# Nanobody variants against a bacterial putative zinc ribbon domain-containing protein

The target was a putative zinc ribbon domain-containing protein from bacteria.

Target sequence: MKEYKKCQSCAMPLKKTEARGTEKNLSKSAMYCKHCYQEGEFTQKDMSVEEMKQFVKATCIEMGLPKFLAGMYVKNLHKLERWK

Starting nanobody, numbered sequentially: QVQLQESGGGLVQPGGSLRLSCAASGFTIEDYLMYWVRQAPGEGREWVSVINYDGEFISYADSVKGRFTIARDNVKNTLYLLMDSLKSDDTAVYYCAAFVVQIFDGSAQQHWGQGTQVTVSS

Predicted complex (target, then binder):
């Protein structure tokens, strides 16, 4: 199975093993971070990709990224594996 | 120790070309949104170009479209700005920057270089 370097739900880096989510058997996920994926399930189960984009964008703005660049940060989020 | 180091600036005649480099150490640029800004004397900072973490989304300020090209080399951990058809209005200090959000704890990391001077003068 391909091991991804970014969370395929929210794009968070996955270099540190502790950033990875867990499968049902508690092994570390190859694809998702612990914020998005725990014990084989998404923690935001019914969230749309548009809702995830708004959440990530708002977080970027809160942390000081100009609004225009925050929009750029999330523009390709829909291409991550969780969303299609 | 986290660092971005720009290089490749200098004095060039109008119509000339330069390649700026931004080498990263202490972190991997592959995980970050990477961008260039510039600041001309007596003016505020102006964004120039951005490349997303996967390299598929690239955007340019209108003032540089068709003349500048941003690229990232994840193997060399280096961001580039290829500048062609340079004009006097492009004279500025150019900074590279990196940004990523860590949604888990609601934090972000942002890193800035120290800048490299580009001067376009006849």
């Amino acid at each position: 199975m391909k091991e991804y370097k970014k969370c395929q739900s929210c794009a968070m880096p996955l270099k540190k093993t502790e950033a990875r989510g867990t499968e049902k058997n508690l092994s570390k996920s190859a694809m998702y971070c612990k914020h998005c994926y725990q014990e084989g399930e998404f923690t935001q189960k019914d969230m749309s990709v548009e809702e995830m984009k708004q959440f990530v964008k708002a977080t970027c703005i809160e942390m000081g990224l100009p609004k225009f660049l925050a929009g750029m940060y999330v523009k390709n989020l829909h291409k991550l594996e969780r969303w299609k | 120790q986290v660092q971005l180091q720009e290089s490749g600036g200098g004095l060039v005649q109008p119509g000339g070309s330069l390649r700026l480099s931004c080498a990263a150490s202490g972190f991997t640029i592959e995980d970050y949104l990477m961008y260039w800004v510039r600041q001309a004397p007596g003016e505020g900072r102006e964004w120039v170009s951005v490349i997303n973490y996967d390299g598929e989304f690239i955007s340019y300020a209108d003032s540089v479209k068709g003349r500048f090209t941003i690229a990232r080399d994840n193997v060399k951990n280096t961001l580039y700005l290829l500048m062609d058809s340079l004009k006097s209005d492009d004279t500025a200090v150019y900074y590279c920057a990196a940004f990523v959000v860590q949604i888990f704890d609601g934090s972000a990391q942002q890193h800035w270089g120290q800048g490299t001077q580009v001067t376009v003068s006849s």

Every structure here, and every gain, loss or tie in binding, was computed rather than measured.

## 1. F99S

With F99S present, predicted binding to the target was diminished. Phe99, in the binder's CDR3, had rested against the target's Cys60, Met63, Leu65 and Tyr73. The serine mutant could not be placed reliably on the target, plausibly because a small polar side chain could not cover that hydrophobic patch. The starting design remained the current lead.

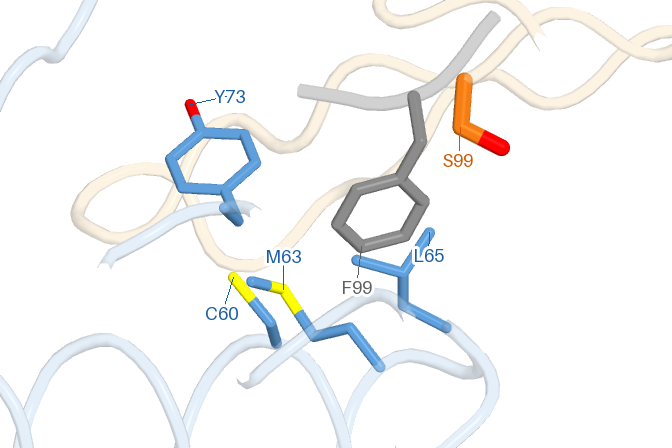
F99S beside target Cys60, Met63, Leu65 and Tyr73, with the old side chain gray, the new one orange and target residues blue. In every panel, a dashed line is a polar contact in that particular model; the text goes by what most predictions agree on, which may be fewer bonds.

## 2. G106N

The CDR3 replacement G106N left modelled binding about as it was. Glycine had only grazed target Met63, and asparagine merely brushed Thr59 and Met63, suggesting a peripheral position. Gly106 stayed in the binder.

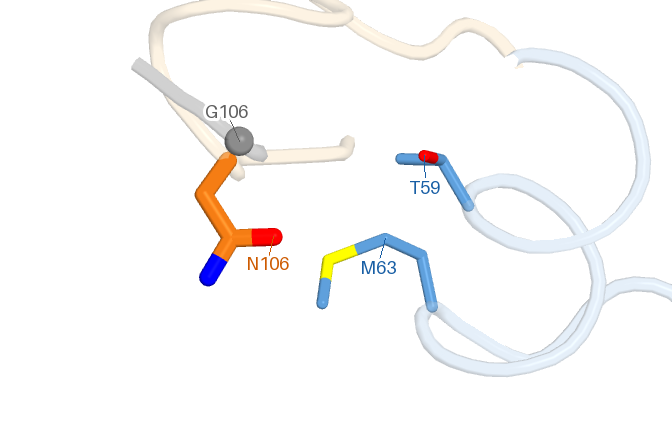
G106N near target Thr59 and Met63.

## 3. V101L

Once V101L was made, recognition of the target was predicted to improve. Like valine, this CDR3 leucine lay against target Thr59, Cys60 and Tyr73, with its backbone hydrogen-bonded to Tyr73. The longer side chain may have filled the space better, and binder Tyr53 also gained a hydrogen bond to the backbone of target Tyr73. This mutant became the current lead.

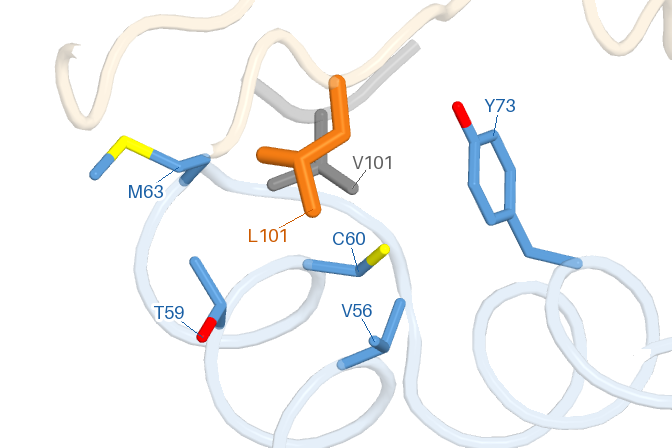
V101L among target Val56, Thr59, Cys60, Met63 and Tyr73.

## 4. F104Y

Given F104Y, the mutant was expected to surpass the current lead in binding. Either ring at this CDR3 position met target Met12, Ala19 and Lys34, while binder Asp31 picked up contact with target Pro13. A hydroxyl may suit these partly polar surroundings, although the ring's unchanged partners offered no clear explanation. Tyr104 was carried forward.

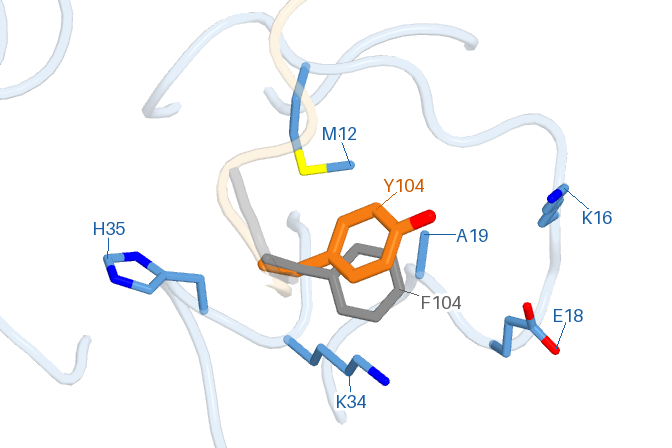
F104Y with target Met12, Ala19, Lys34 and His35.

## 5. Y53W

The Y53W mutant was modelled as a better binder than the current lead. In CDR2, tryptophan kept tyrosine's contacts with target Lys6, Ala11 and Tyr73, including the hydrogen bond to the Tyr73 backbone, and also reached Leu77 and Leu80. The larger ring probably buried more hydrophobic surface. Next door, binder Asn52 gained packing against target Tyr73 and a hydrogen bond to its backbone. Trp53 was kept.

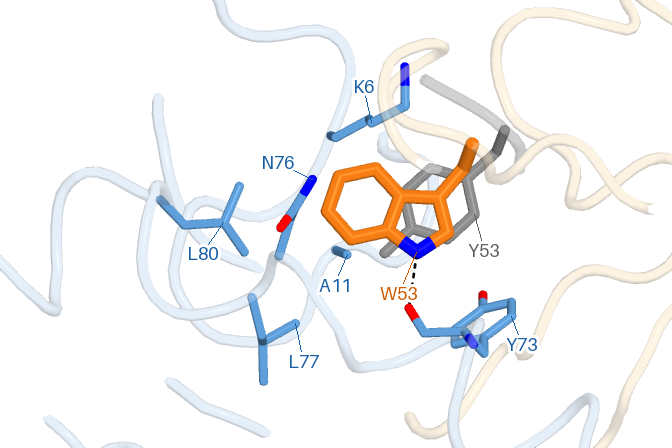
Y53W with target Lys6, Ala11, Tyr73, Leu77 and Leu80.

## 6. N52L

The N52L mutant's predicted affinity decreased. Asn52, in CDR2, had hydrogen-bonded to the target backbone at Met72 and Tyr73, which leucine's side chain cannot do. Leucine leaned on target Asn76 instead, and binder Trp53 lost both its hydrogen bond and its contact with target Leu80. The replacement was dropped.

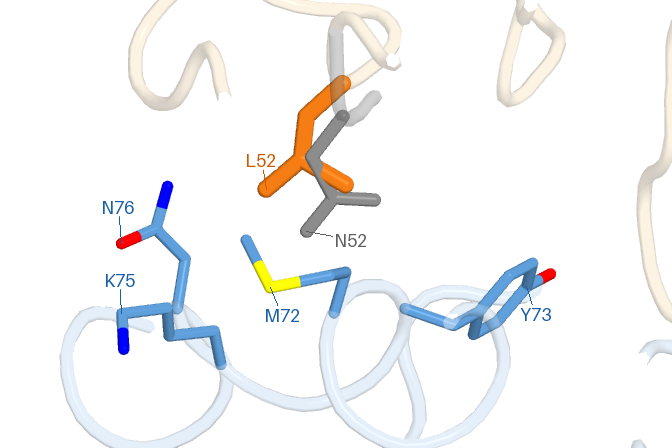
N52L near target Met72, Tyr73, Lys75 and Asn76.

## 7. L101R

In the presence of L101R, computed binding was enhanced. Arginine retained leucine's contacts with target Cys60 and Tyr73, extended to Val56 and Met63, and hydrogen-bonded to Thr59. Its long aliphatic stem and polar tip apparently suited this site, even though binder Tyr35 and Ile103 gave up some packing. This mutant became the current lead.

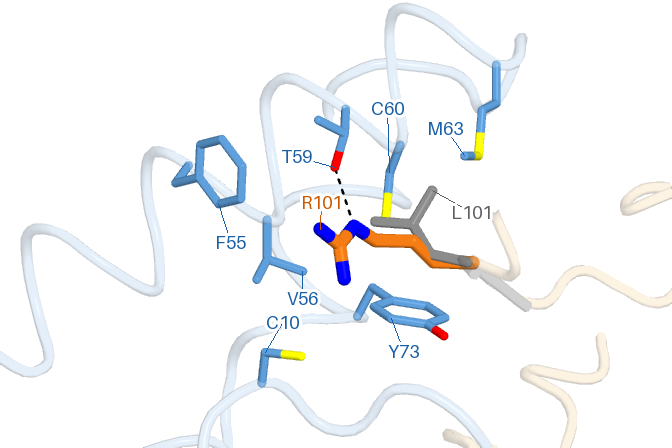
L101R among target Val56, Thr59, Cys60, Met63 and Tyr73.

## 8. Y35D

The CDR1 replacement Y35D greatly weakened predicted binding. Tyrosine had sat against target Leu69, and the mutant yielded no trustworthy bound structure. Trading an aromatic ring for a short, charged group beside a hydrophobic residue was probably costly. The binder kept Tyr35.

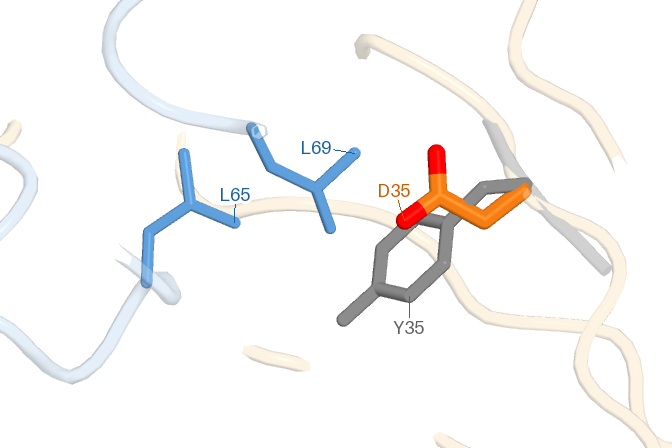
Y35D, overlaid on the earlier design's pose, with target Leu65 and Leu69.

## 9. F57T and I103L

When F57T and I103L were made together, recognition was predicted to improve. In CDR2, Thr57 preserved phenylalanine's contacts with target Met72 and Lys75 and added a hydrogen bond to Asn76. In CDR3, Leu103 stayed against target Met12 and His35 but left Met63, which binder Gln109 now touched. Binder Tyr35 and Ser59 also picked up target Leu65 and Phe68, respectively. Neither replacement was tested alone, so the credit could not be divided, and both were carried forward.

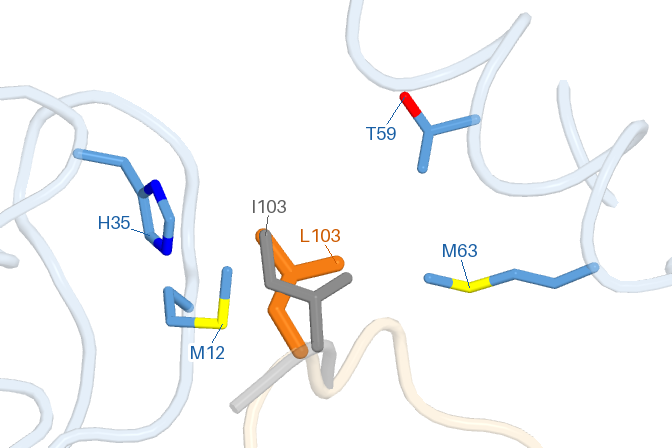
I103L with target Met12, His35, Thr59 and Met63.

## 10. L33Y

Given L33Y, the mutant was expected to fall far short of the current lead. Leu33, in CDR1, had touched target Tyr73; tyrosine added Leu65, Leu69 and a hydrogen bond to the Leu69 backbone. However, binder Asp54 lost its hydrogen bond to target Asn76, and binder Glu56 its salt bridge to target Lys79. The bulkier ring may have pushed CDR2 out of position. Leu33 stayed.

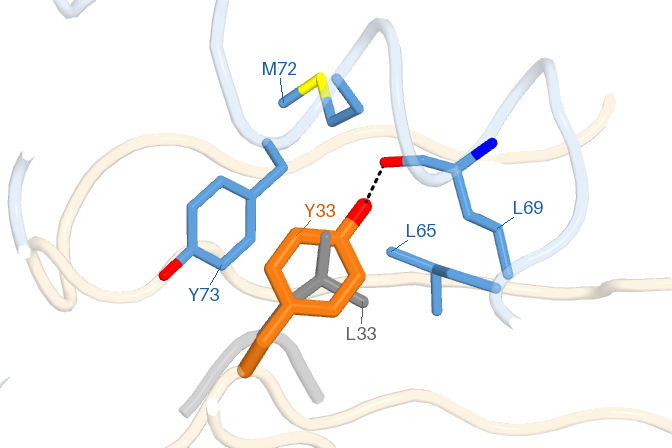
L33Y against target Leu65, Leu69, Met72 and Tyr73.

## 11. N52M

The N52M mutant was predicted to be a far worse binder than the current lead. Methionine lay against target Met72 and Tyr73 without asparagine's hydrogen bonds to their backbone. Binder Trp53, Asp54 and Glu56 lost polar contacts too, suggesting that Asn52 helped seat the whole loop. The replacement was discarded.

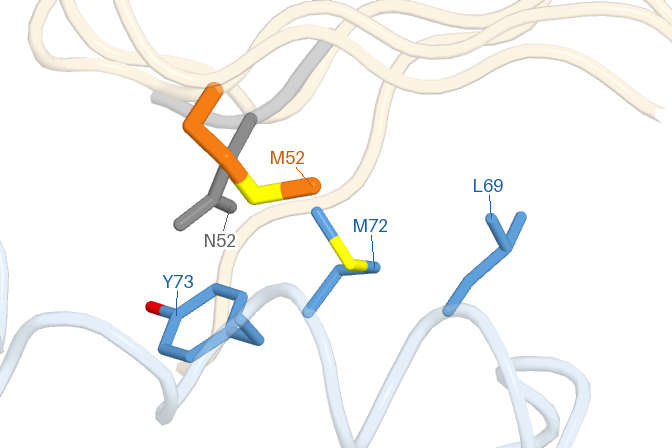
N52M beside target Leu69, Met72 and Tyr73.

## 12. N52F

The N52F mutant's computed affinity fell sharply, and its position on the target was uncertain. Like leucine and methionine, phenylalanine lacks the amide with which asparagine bonded to the target backbone, and its ring may also have crowded the site. The binder again kept Asn52.

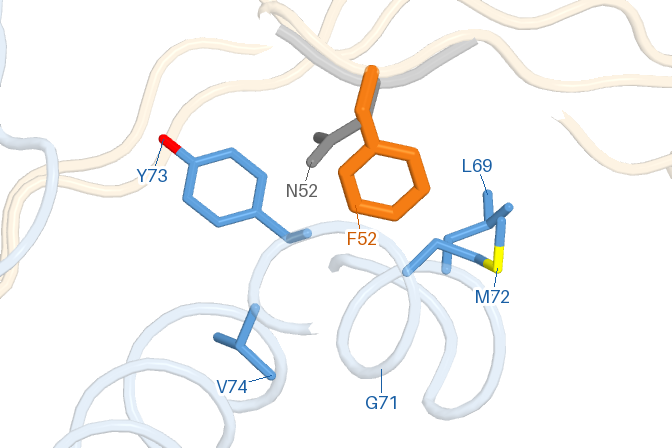
N52F, overlaid on the earlier design's pose, with target Leu69, Gly71, Met72, Tyr73 and Val74.

## 13. W53Y and F99W

With both W53Y and F99W present, predicted binding was greatly diminished. Binder Tyr53 kept the hydrogen bond but no longer reached target Ala11 or Leu80. Binder Trp99 met the same residues as phenylalanine, while its neighbor Val100 lost target Pro13. Tyrosine had already fared worse at position 53, so the effect of Trp99 itself remained unresolved. Neither replacement was kept.

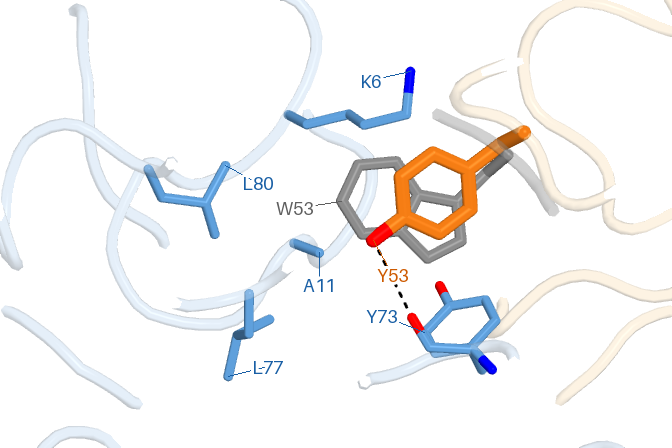
W53Y with target Lys6, Ala11, Tyr73, Leu77 and Leu80.

## 14. D105S

The CDR3 replacement D105S left predicted binding essentially unchanged. Aspartate had only skimmed target Lys16, and serine found no consistent partner. A salt bridge appeared between binder Asp31 and target Lys6 without evident benefit, and the current lead retained Asp105.

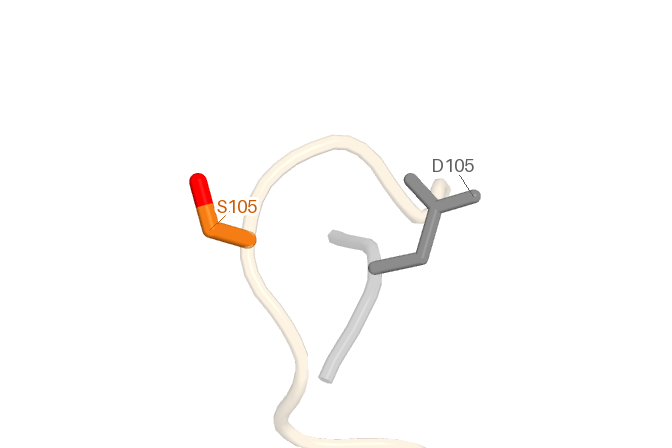
D105S, with the old binder overlaid on the new pose and no target residue near enough to draw.

## 15. R101W

Once R101W was made, recognition was expected to deteriorate. Tryptophan kept all of arginine's partners and added target Cys10, Met12 and Phe55, while binder Leu103 traded target Met12 for Phe55. The contacts alone did not explain the decline; perhaps a rigid ring fitted less comfortably than a flexible chain. Arg101 stayed in the binder.

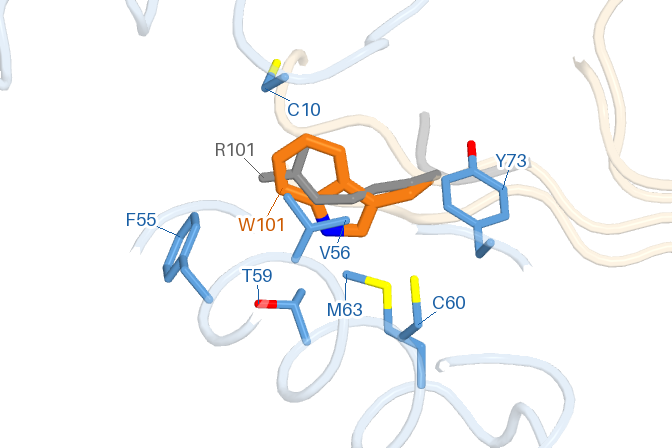
R101W among target Cys10, Phe55, Val56, Thr59, Cys60, Met63 and Tyr73.

## 16. F99M

Given F99M, the mutant was expected to bind far less well than the current lead. Methionine still touched target Leu65 and Tyr73 but lost Cys60 and Met63. Binder Arg101 also lost target Met63 and its backbone hydrogen bond to target Tyr73. Hydrophobicity alone seemed insufficient without the ring's shape, and Phe99 was retained.

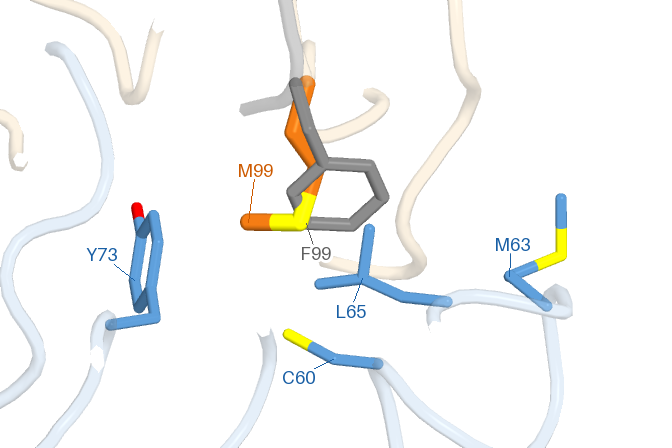
F99M beside target Cys60, Met63, Leu65 and Tyr73.

## What the predictions favor

The best design was mutant 9, predicted to bind far better than the start, with a confidently modelled interface. Relative to the start, it carried Y53W, F57T, V101R, I103L and F104Y.

Final sequence: QVQLQESGGGLVQPGGSLRLSCAASGFTIEDYLMYWVRQAPGEGREWVSVINWDGETISYADSVKGRFTIARDNVKNTLYLLMDSLKSDDTAVYYCAAFVRQLYDGSAQQHWGQGTQVTVSS

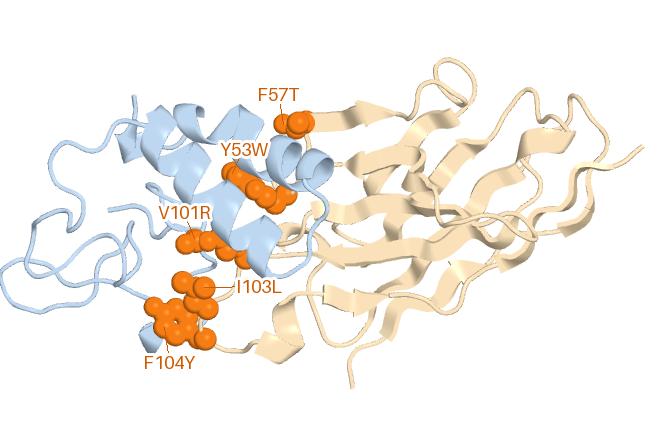
The final complex, with the target pale blue, the binder pale orange and side chains that differ from the start as orange spheres.

The predictions favor a binder that surrounds target Tyr73 with CDR2 and CDR3. In CDR3, that means phenylalanine at 99 over target Cys60, Met63 and Leu65, a long, flexible arginine at 101, and tyrosine at 104 beside target Met12 and His35. In CDR2, they favor asparagine at 52 to bond with the target backbone and tryptophan at 53 to reach target Leu80. Binder Thr57 and Leu103 are supported only as a pair, while the replacements tried at 105 and 106 made little difference.

On the binder, the predictions argue against hydrophobic replacements at 52, serine or methionine at 99, aspartate in place of Tyr35, and bulky rings at 33 or 101. Those rings touched more of the target yet lowered predicted binding, so added contacts are best judged alongside what happens to the rest of the interface.